# Mutating an antibody Fv against a BON domain-containing protein

The target is a BON domain-containing protein from Rhodocyclales: MEQVSQNPMDLPAAEAAKLVKRLVPAVDKDGKPTGKDEEVAVKAAEVFANRVRGDVLTVVTIDGQKLTGRVPPAKAEK

The starting Fv, numbered sequentially along each chain (H: heavy, L: light, target residues unprefixed): VH: EVQLVESGGGLVQPGGSLRLSCAASGFSIINYLMHWVRQAPGKGLEWVGLIILIKGLKIYDPKFQDRATISADNSKNTAYLQMNSLRAEDTAVYYCARFSFSEPDYWGQGTLVTVSS VL: DIQMTQSPSSLSASVGDRVTITCRASRDIDGNLNWYQQKPGKAPKVLIYYAKRLHEGVPSRFSGSGSGTDYTLTISSLQPEDFATYYCLQDDDERATFGQGTKVEIK

Predicted structure:
Amino acid sequence: MEQVSQNPMDLPAAEAAKLVKRLVPAVDKDGKPTGKDEEVAVKAAEVFANRVRGDVLTVVTIDGQKLTGRVPPAKAEK
Amino acid sequence: EVQLVESGGGLVQPGGSLRLSCAASGFSIINYLMHWVRQAPGKGLEWVGLIILIKGLKIYDPKFQDRATISADNSKNTAYLQMNSLRAEDTAVYYCARFSFSEPDYWGQGTLVTVSS
Amino acid sequence: DIQMTQSPSSLSASVGDRVTITCRASRDIDGNLNWYQQKPGKAPKVLIYYAKRLHEGVPSRFSGSGSGTDYTLTISSLQPEDFATYYCLQDDDERATFGQGTKVEIK
């Protein structure tokens, strides 16, 4: 299988990846959890699928996580 | 436990081909990025390319684009690297690696390919 | 194409020294930077992923920092087993690009 057809309501993987973040436990300088979360980048390679509905982007990663973000209102310009 | 075992190395004549295997265990390769990396004796690490099996996507460093093919067989949980038109500078240890997203990578032990007349 | 410039290419240090190694990306890689240690005859071993997150079992004397284009690996107190070659790797753009490596040698 060479490529999956893109849904016309989806973004390129690299663009979608920049619009979402994954939360992971924050760690101190010794590698121990602090009890807080921090955001980490989502890699283009891990985006399995994405869909835009209105200004909300939903991303599914290849390991099965579902992440959400916001799409800038490009069509709002005049 | 995660393991990657490369095989298929050995002595090859210039102009010949290599076909390397990366047998994976402890995880399913369909859900991960499977990379090929090489290292010539005394030199640094050089990325060759990857396959993302669930996406049907293969990406290569432009240096190898026209003579390398990466593939995988999900039923054998094995990734492959084929390279043609080998030259002396292709002599290297070839590694496969499972690169994970926000998680640690795993590497195989490597397999040596020597291109010599 | 993202280029990675790793510096220095080699350094000499004594046990107990603080060692820093830097990598600079040709563009913002959003923290998608890993650090690897490699000893002669062995496969590379991941130390740090996502720029600053220690891999399981890696001693806490190793730390990573940085953002955007500039990243640093620090060894706070060099130990005999830390004499090795270190590489950074970016994987932001579906490709991976290694730095050229830094050989840490005993003084």
């Amino acid at each position: 299988m060479e490529q999956v057809s893109q849904n016309p309501m989806d973004l390129p993987a690299a663009e979608a990846a920049k619009l979402v973040k994954r939360l992971v436990p924050a760690v101190d300088k010794d590698g121990k959890p602090t009890g807080k979360d921090e955001e980490v980048a989502v890699k283009a390679a891990e985006v399995f699928a994405n869909r835009v509905r209105g200004d909300v982007l939903t991303v599914v990663t290849i390991d099965g996580q579902k992440l959400t973000g916001r799409v800038p209102p490009a069509k709002a310009e005049k | 436990e995660v393991q990657l075992v490369e095989s298929g190395g050995g002595l090859v004549q210039p102009g010949g081909s290599l076909r390397l295997s990366c047998a994976a265990s402890g995880f399913s390769i369909i859900n991960y990025l499977m990379h090929w990396v090489r290292q010539a004796p005394g030199k640094g690490l050089e990325w060759v390319g990857l396959i993302i099996l669930i996406k049907g996507l293969k990406i290569y460093d432009p240096k190898f684009q026209d003579r390398a093919t990466i593939s995988a067989d999900n039923s054998k949980n094995t990734a492959y690297l084929q390279m043609n038109s080998l030259r002396a500078e292709d002599t290297a240890v070839y590694y496969c690696a499972r690169f994970s997203f926000s998680e640690p990578d795993y590497w195989g032990q490597g397999t040596l390919v020597t291109v010599s007349s | 194409d993202i280029q990675m410039t790793q510096s220095p290419s080699s350094l000499s240090a004594s046990v107990g020294d603080r060692v820093t190694i830097t990598c600079r990306a040709s563009r913002d890689i959003d923290g998608n930077l890993n650090w690897y240690q490699q000893k002669p005859g062995k496969a590379p071993k991941v130390l740090i992923y996502y720029a600053k997150r220690l891999h399981e079992g890696v001693p806490s004397r190793f730390s990573g920092s940085g953002s955007g284009t500039d990243y640093t690996l620090t060894i706070s107190s060099l130990q005999p087993e830390d004499f090795a070659t270190y590489y950074c790797l970016q994987d932001d753009d579906e490709r991976a690009t290694f730095g050229q490596g830094t050989k840490v040698e005993i003084k």

Every structure and binding outcome here is a computational prediction, not an assay result.

Round 1. The H:N31->M + H:I52->Y variant is predicted to be a weaker binder than the incumbent, for now the starting design. H:N31 in CDR-H1 only grazes target I62, while H:I52 in CDR-H2 packs against A45 and I62. The variant has no reliable pose. Tyrosine may be too bulky here, but the two mutations cannot be separated.

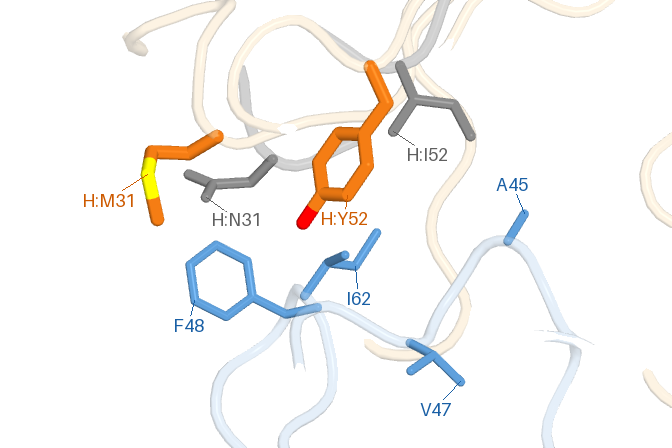
H:I52->Y and H:N31->M near target A45, V47, F48 and I62, with old side chains gray, new ones orange and target residues blue. These views use one predicted model apiece and draw its polar contacts as dashes; the description keeps to bonds found in a majority of the models.

Round 2. The H:Y32->R + L:K52->H variant's predicted affinity rises above the incumbent's, and both mutations are kept. H:R32, like the tyrosine, only brushes I62. In CDR-L2, L:H52 hydrogen-bonds to E38, where the lysine had no stable contact. Meanwhile H:K55 gains backbone hydrogen bonds to A44 and A45, H:L33 loses A45, and H:F101 loses I62. The E38 bond plausibly helps, though neither mutation is isolated.

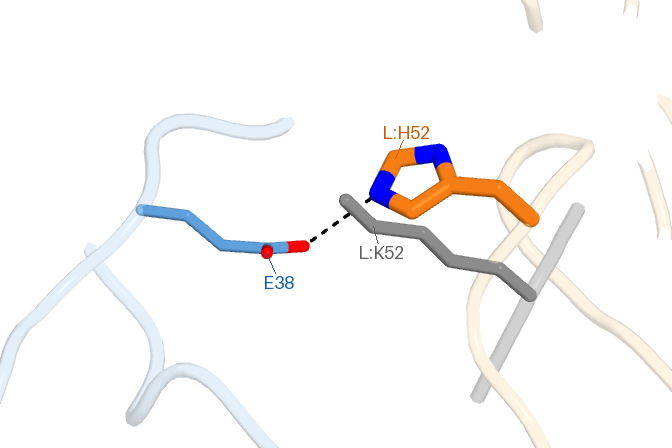
L:K52->H beside target E38.

Round 3. If we introduce H:I54->A, we see much looser predicted binding. The CDR-H2 isoleucine packs against F48 and I62, and with alanine the complex cannot be placed reliably. In this background, the interface seems to depend on that hydrophobic contact.

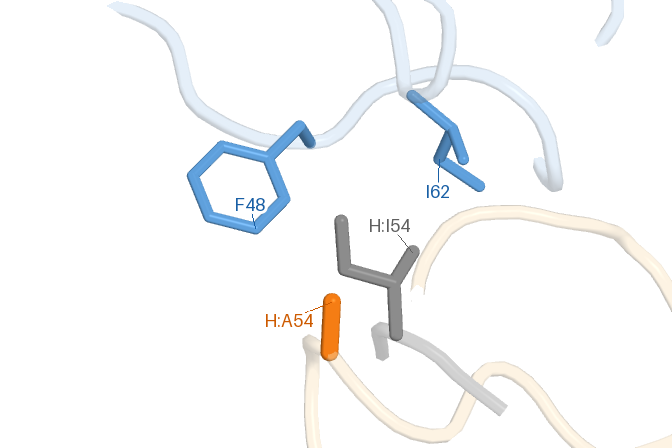
H:I54->A beside target F48 and I62.

Round 4. Owing to H:I52->V + H:K55->E, the modelled complex weakens. H:V52 keeps I62 but gives up A45, which H:L57 picks up, and L:E94 loses A44. H:E55 packs on F48 and I62 but lacks the lysine's hydrogen bonds to the backbone of A44, A45 and V47. A carboxylate cannot donate to backbone carbonyls, which makes it the likelier culprit.

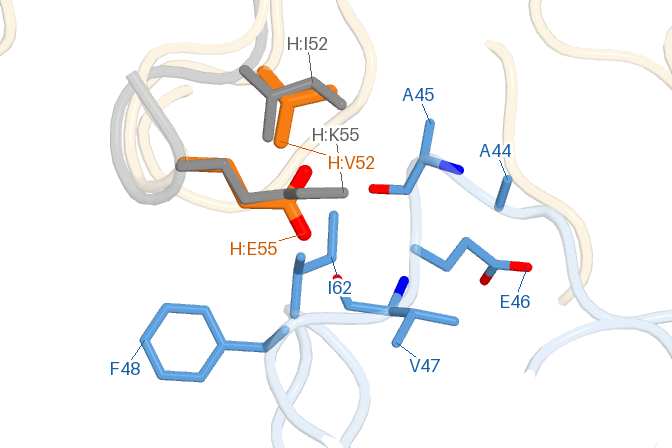
H:K55->E and H:I52->V with target A44 to F48 and I62.

Round 5. Judged against the incumbent, L:R53->Y confers greatly diminished predicted binding. This CDR-L2 arginine packs on V24 and E38, hydrogen-bonds to the P25 backbone and forms a salt bridge with E38. The variant yields no trustworthy pose, presumably because tyrosine lacks both the charge and the flexible reach.

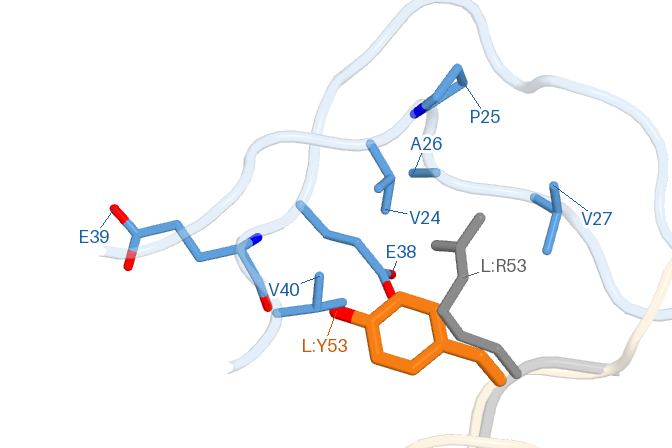
L:R53->Y, laid onto the earlier pose, with target V24 to V27 and E38 to V40.

Round 6. The H:F101->N variant is a stronger binder in the model and becomes the incumbent. The CDR-H3 phenylalanine lies against R22 and E46, whereas asparagine packs on V40 and hydrogen-bonds to the A41 backbone. A small amide appears to suit this exposed main chain. Elsewhere H:L33 regains A45, L:R53 reaches V27 and L:L54 meets target D30, while the hydrogen bonds from H:K55 to A44 and L:S60 to D30 disappear.

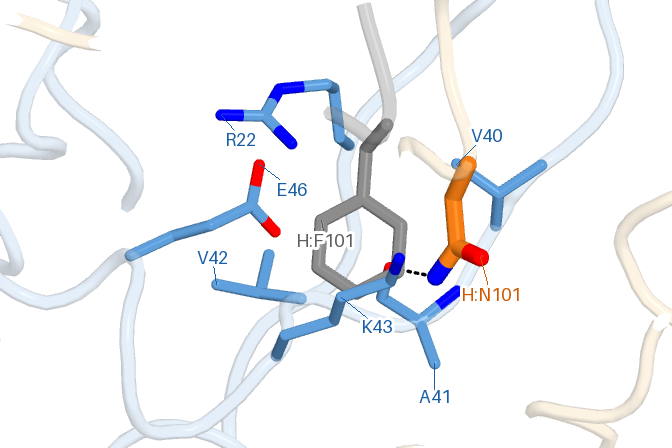
H:F101->N with target R22, V40 to K43 and E46.

Round 7. The L:N32->G + L:D91->G variant's computed affinity sinks far below the incumbent's. L:N32 in CDR-L1 only skims A41 and K43, but L:D91 in CDR-L3 packs against K43 and pairs with its charge. No dependable pose emerges. The lost salt bridge is the obvious suspect, although glycines could also loosen both loops.

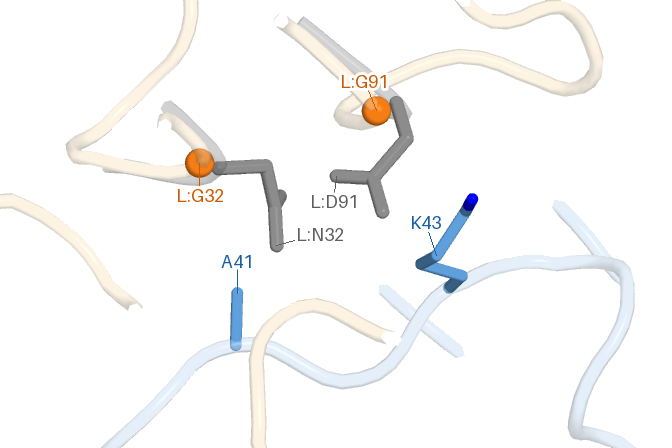
L:D91->G and L:N32->G near target A41 and K43.

Round 8. With H:N31->S + H:S102->Y + L:L54->K, we see tighter predicted binding, and all three carry forward. H:S31 rests on D63 as the asparagine did. H:Y102 packs against R22, which the serine hardly reached. L:K54 keeps the leucine's packing on target K29 and D30 and adds a hydrogen bond to the K29 backbone. Either new contact could account for the gain.

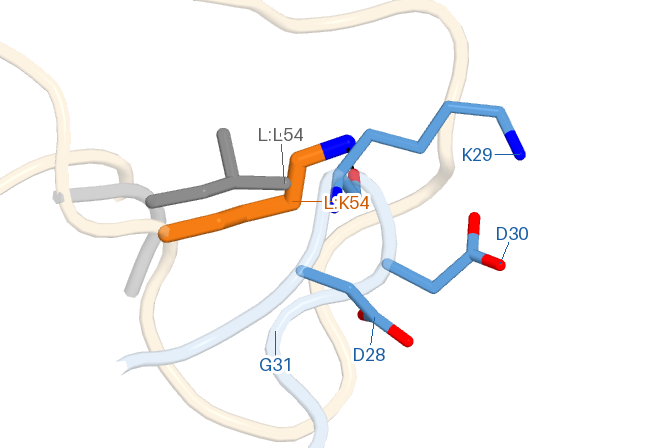
L:L54->K beside the target loop from D28 to G31.

Round 9. Owing to H:K55->V + L:K54->H + L:D91->Q, the predicted complex weakens sharply. H:V55 packs on F48 instead of I62 and cannot make the lysine's bonds to the A45 and V47 backbone. L:Q91 forfeits the salt bridge and scarcely meets K43. L:H54 loses target D30 but retains its K29 contacts, so the other two mutations probably cost more.

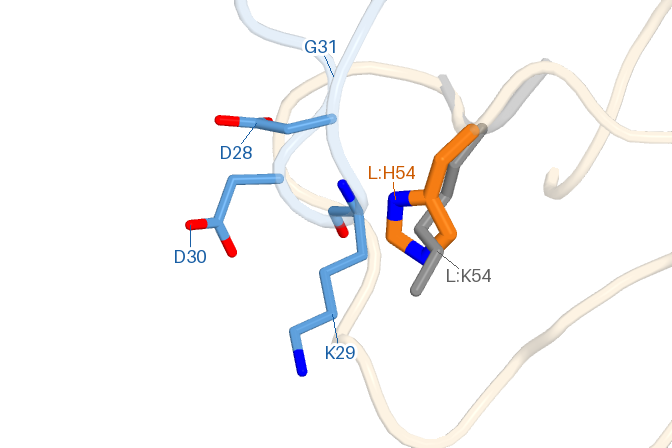
L:K54->H beside target D28 to G31.

Round 10. Against the incumbent, L:Y50->N confers diminished binding in the model. The CDR-L2 tyrosine packs on V40 and A41 and hydrogen-bonds to the A41 backbone. Asparagine keeps only V40, and H:N101 loses its own V40 contact. A new bond from H:Y102 to D63 does not compensate, suggesting that the ring's bulk and reach matter.

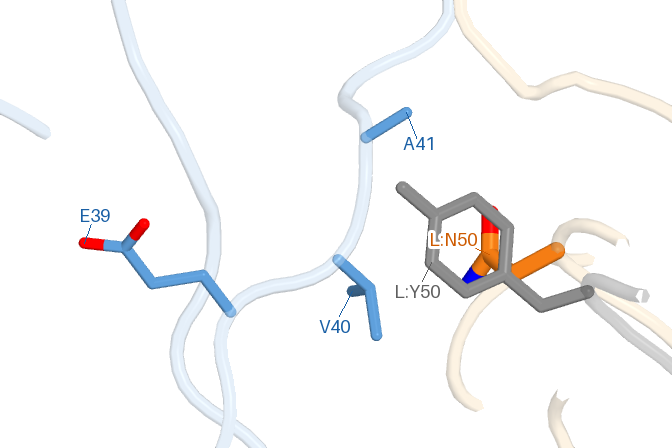
L:Y50->N beside target E39, V40 and A41.

Round 11. The H:I30->R variant is about equal to the incumbent in predicted binding and is not kept. Neither side chain at this CDR-H1 position makes a lasting target contact, so the added charge apparently has nothing to act on.

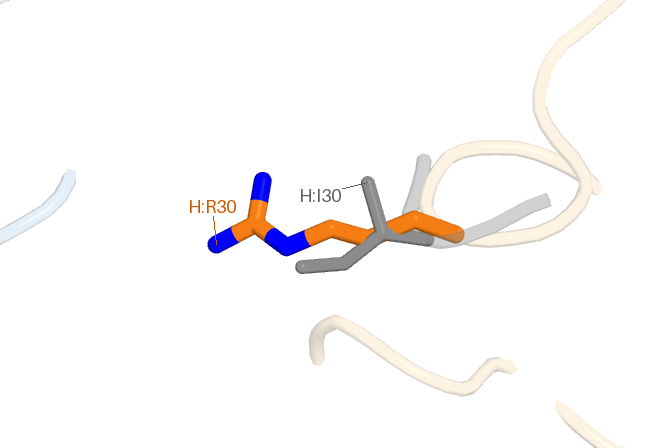
H:I30->R, with no target residue close enough to draw.

Round 12. The H:S100->T variant's expected affinity stays roughly level, and the incumbent stands. Serine and threonine at this CDR-H3 position both just graze K43, and the extra methyl seems to find nothing to pack against.

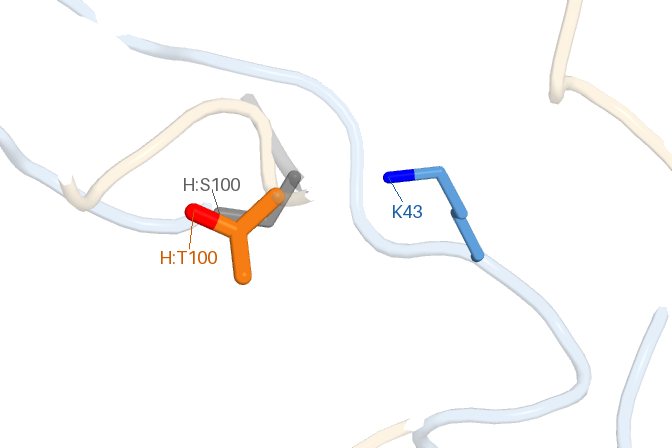
H:S100->T near target K43.

Round 13. If we introduce H:Y102->E + L:R53->G + L:D92->E, predicted binding becomes far looser, with no credible pose. The mutations remove the ring that lies on R22 and the arginine that engages V24, P25, V27 and E38, while L:D92 has only a marginal contact with K43. Round 5 suggests that losing the arginine could be enough.

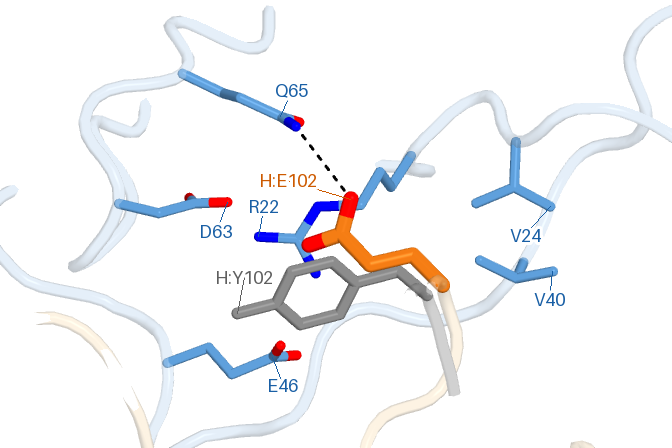
H:Y102->E with target R22, V24, V40, E46, D63 and Q65.

Round 14. With H:N101->M + L:Y50->D, the computed complex weakens greatly. H:M101 loses the A41 backbone bond and only skims V40 and K43. L:D50 bonds to the A41 backbone and gains a salt bridge with K43, but sheds the tyrosine's packing. Despite new hydrogen bonds from H:Y102 to D63 and L:N32 to K43, the damage spreads: H:E103 approaches the like-charged D63, and the links from H:K55 to A45, L:D30 to K21 and L:R53 to P25 break. Loosening the hold on V40 and A41 may shift the whole Fv.

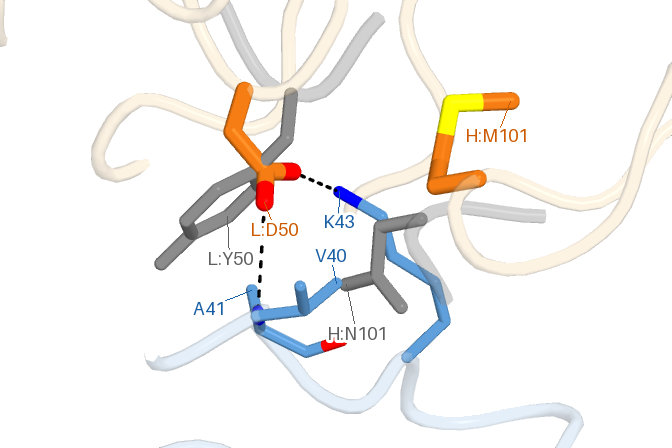
L:Y50->D and H:N101->M, with the old binder laid onto the new pose, near target V40, A41 and K43.

Round 15. Judged against the incumbent, H:I52->V confers improved predicted binding and is kept. As in round 4, valine holds I62 while H:L57 takes over A45. This time H:K55 is present, regaining its A44 backbone bond and packing on V47. The smaller side chain may let CDR-H2 settle closer, and the result points to H:K55->E as the earlier liability.

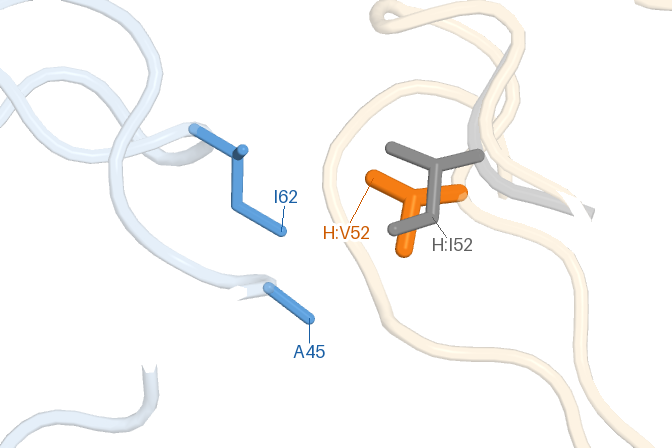
H:I52->V beside target A45 and I62.

Round 16. The H:I54->A + H:Y102->A + L:R95->P variant is predicted to bind about as well as the incumbent, which stays. H:A54 only grazes F48 and I62, H:A102 only grazes R22 and V24, and H:S31 picks up D63. Position L:95 in CDR-L3 makes no stable contact either way. The contacts do not explain why H:I54->A is tolerated here after round 3, though the background and accompanying mutations differ.

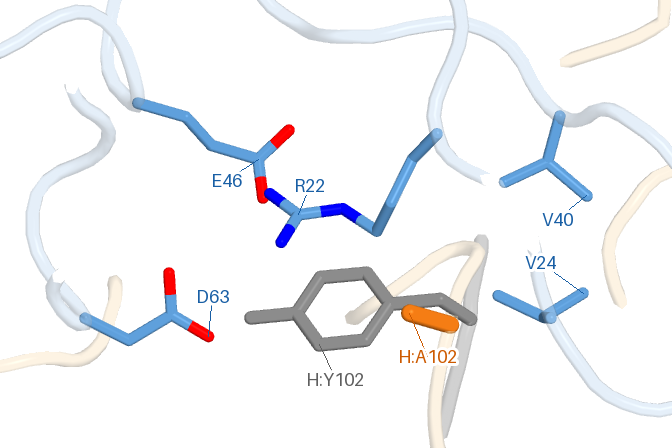
H:Y102->A with target R22, V24, V40, E46 and D63.

The best design is the round 15 incumbent, carrying H:N31->S + H:Y32->R + H:I52->V + H:F101->N + H:S102->Y + L:K52->H + L:L54->K. It is predicted to bind far better than the start, with moderate confidence in the modelled interface.

Its sequence is: VH: EVQLVESGGGLVQPGGSLRLSCAASGFSIISRLMHWVRQAPGKGLEWVGLIVLIKGLKIYDPKFQDRATISADNSKNTAYLQMNSLRAEDTAVYYCARFSNYEPDYWGQGTLVTVSS VL: DIQMTQSPSSLSASVGDRVTITCRASRDIDGNLNWYQQKPGKAPKVLIYYAHRKHEGVPSRFSGSGSGTDYTLTISSLQPEDFATYYCLQDDDERATFGQGTKVEIK

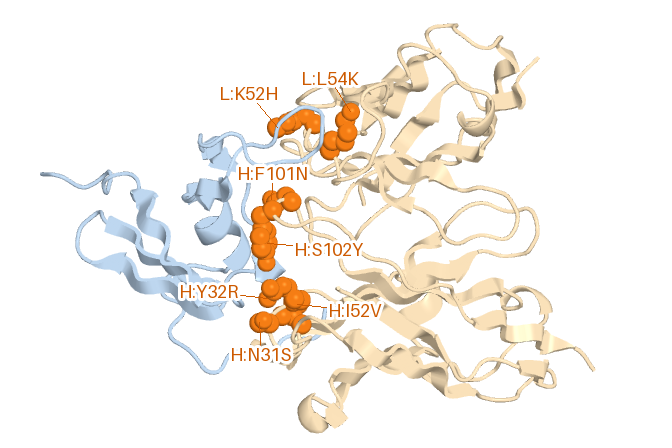
The final complex, with the target pale blue, the binder pale orange and side chains that differ from the start as orange spheres.

For this target, the predictions favor side chains that hydrogen-bond to exposed backbone, supported by well-placed charges. That means lysine at H:55 for A44, A45 and V47, a small amide at H:101 and tyrosine at L:50 for V40 and A41, and arginine at L:53 for P25 and E38. Aspartate at L:91 pairs with K43, although it is never mutated alone. L:H52 at E38 and L:K54 at K29 fit the same pattern without being isolated, and salt bridges from L:D30 to K21 and L:E56 to K32 go untested.

Around A45, F48 and I62, the models prefer compact aliphatic residues, with valine ahead of isoleucine at H:52. Isoleucine is the safer choice at H:54, although the need for it depends on context, and the ring at H:102 may be dispensable. The changes tried at H:30 and H:100 offer little. Avoid replacing L:R53, shrinking L:Y50, or removing the donor at H:55 or the acid at L:91, since every variant that does so is predicted to bind more weakly, even when it gains a salt bridge elsewhere.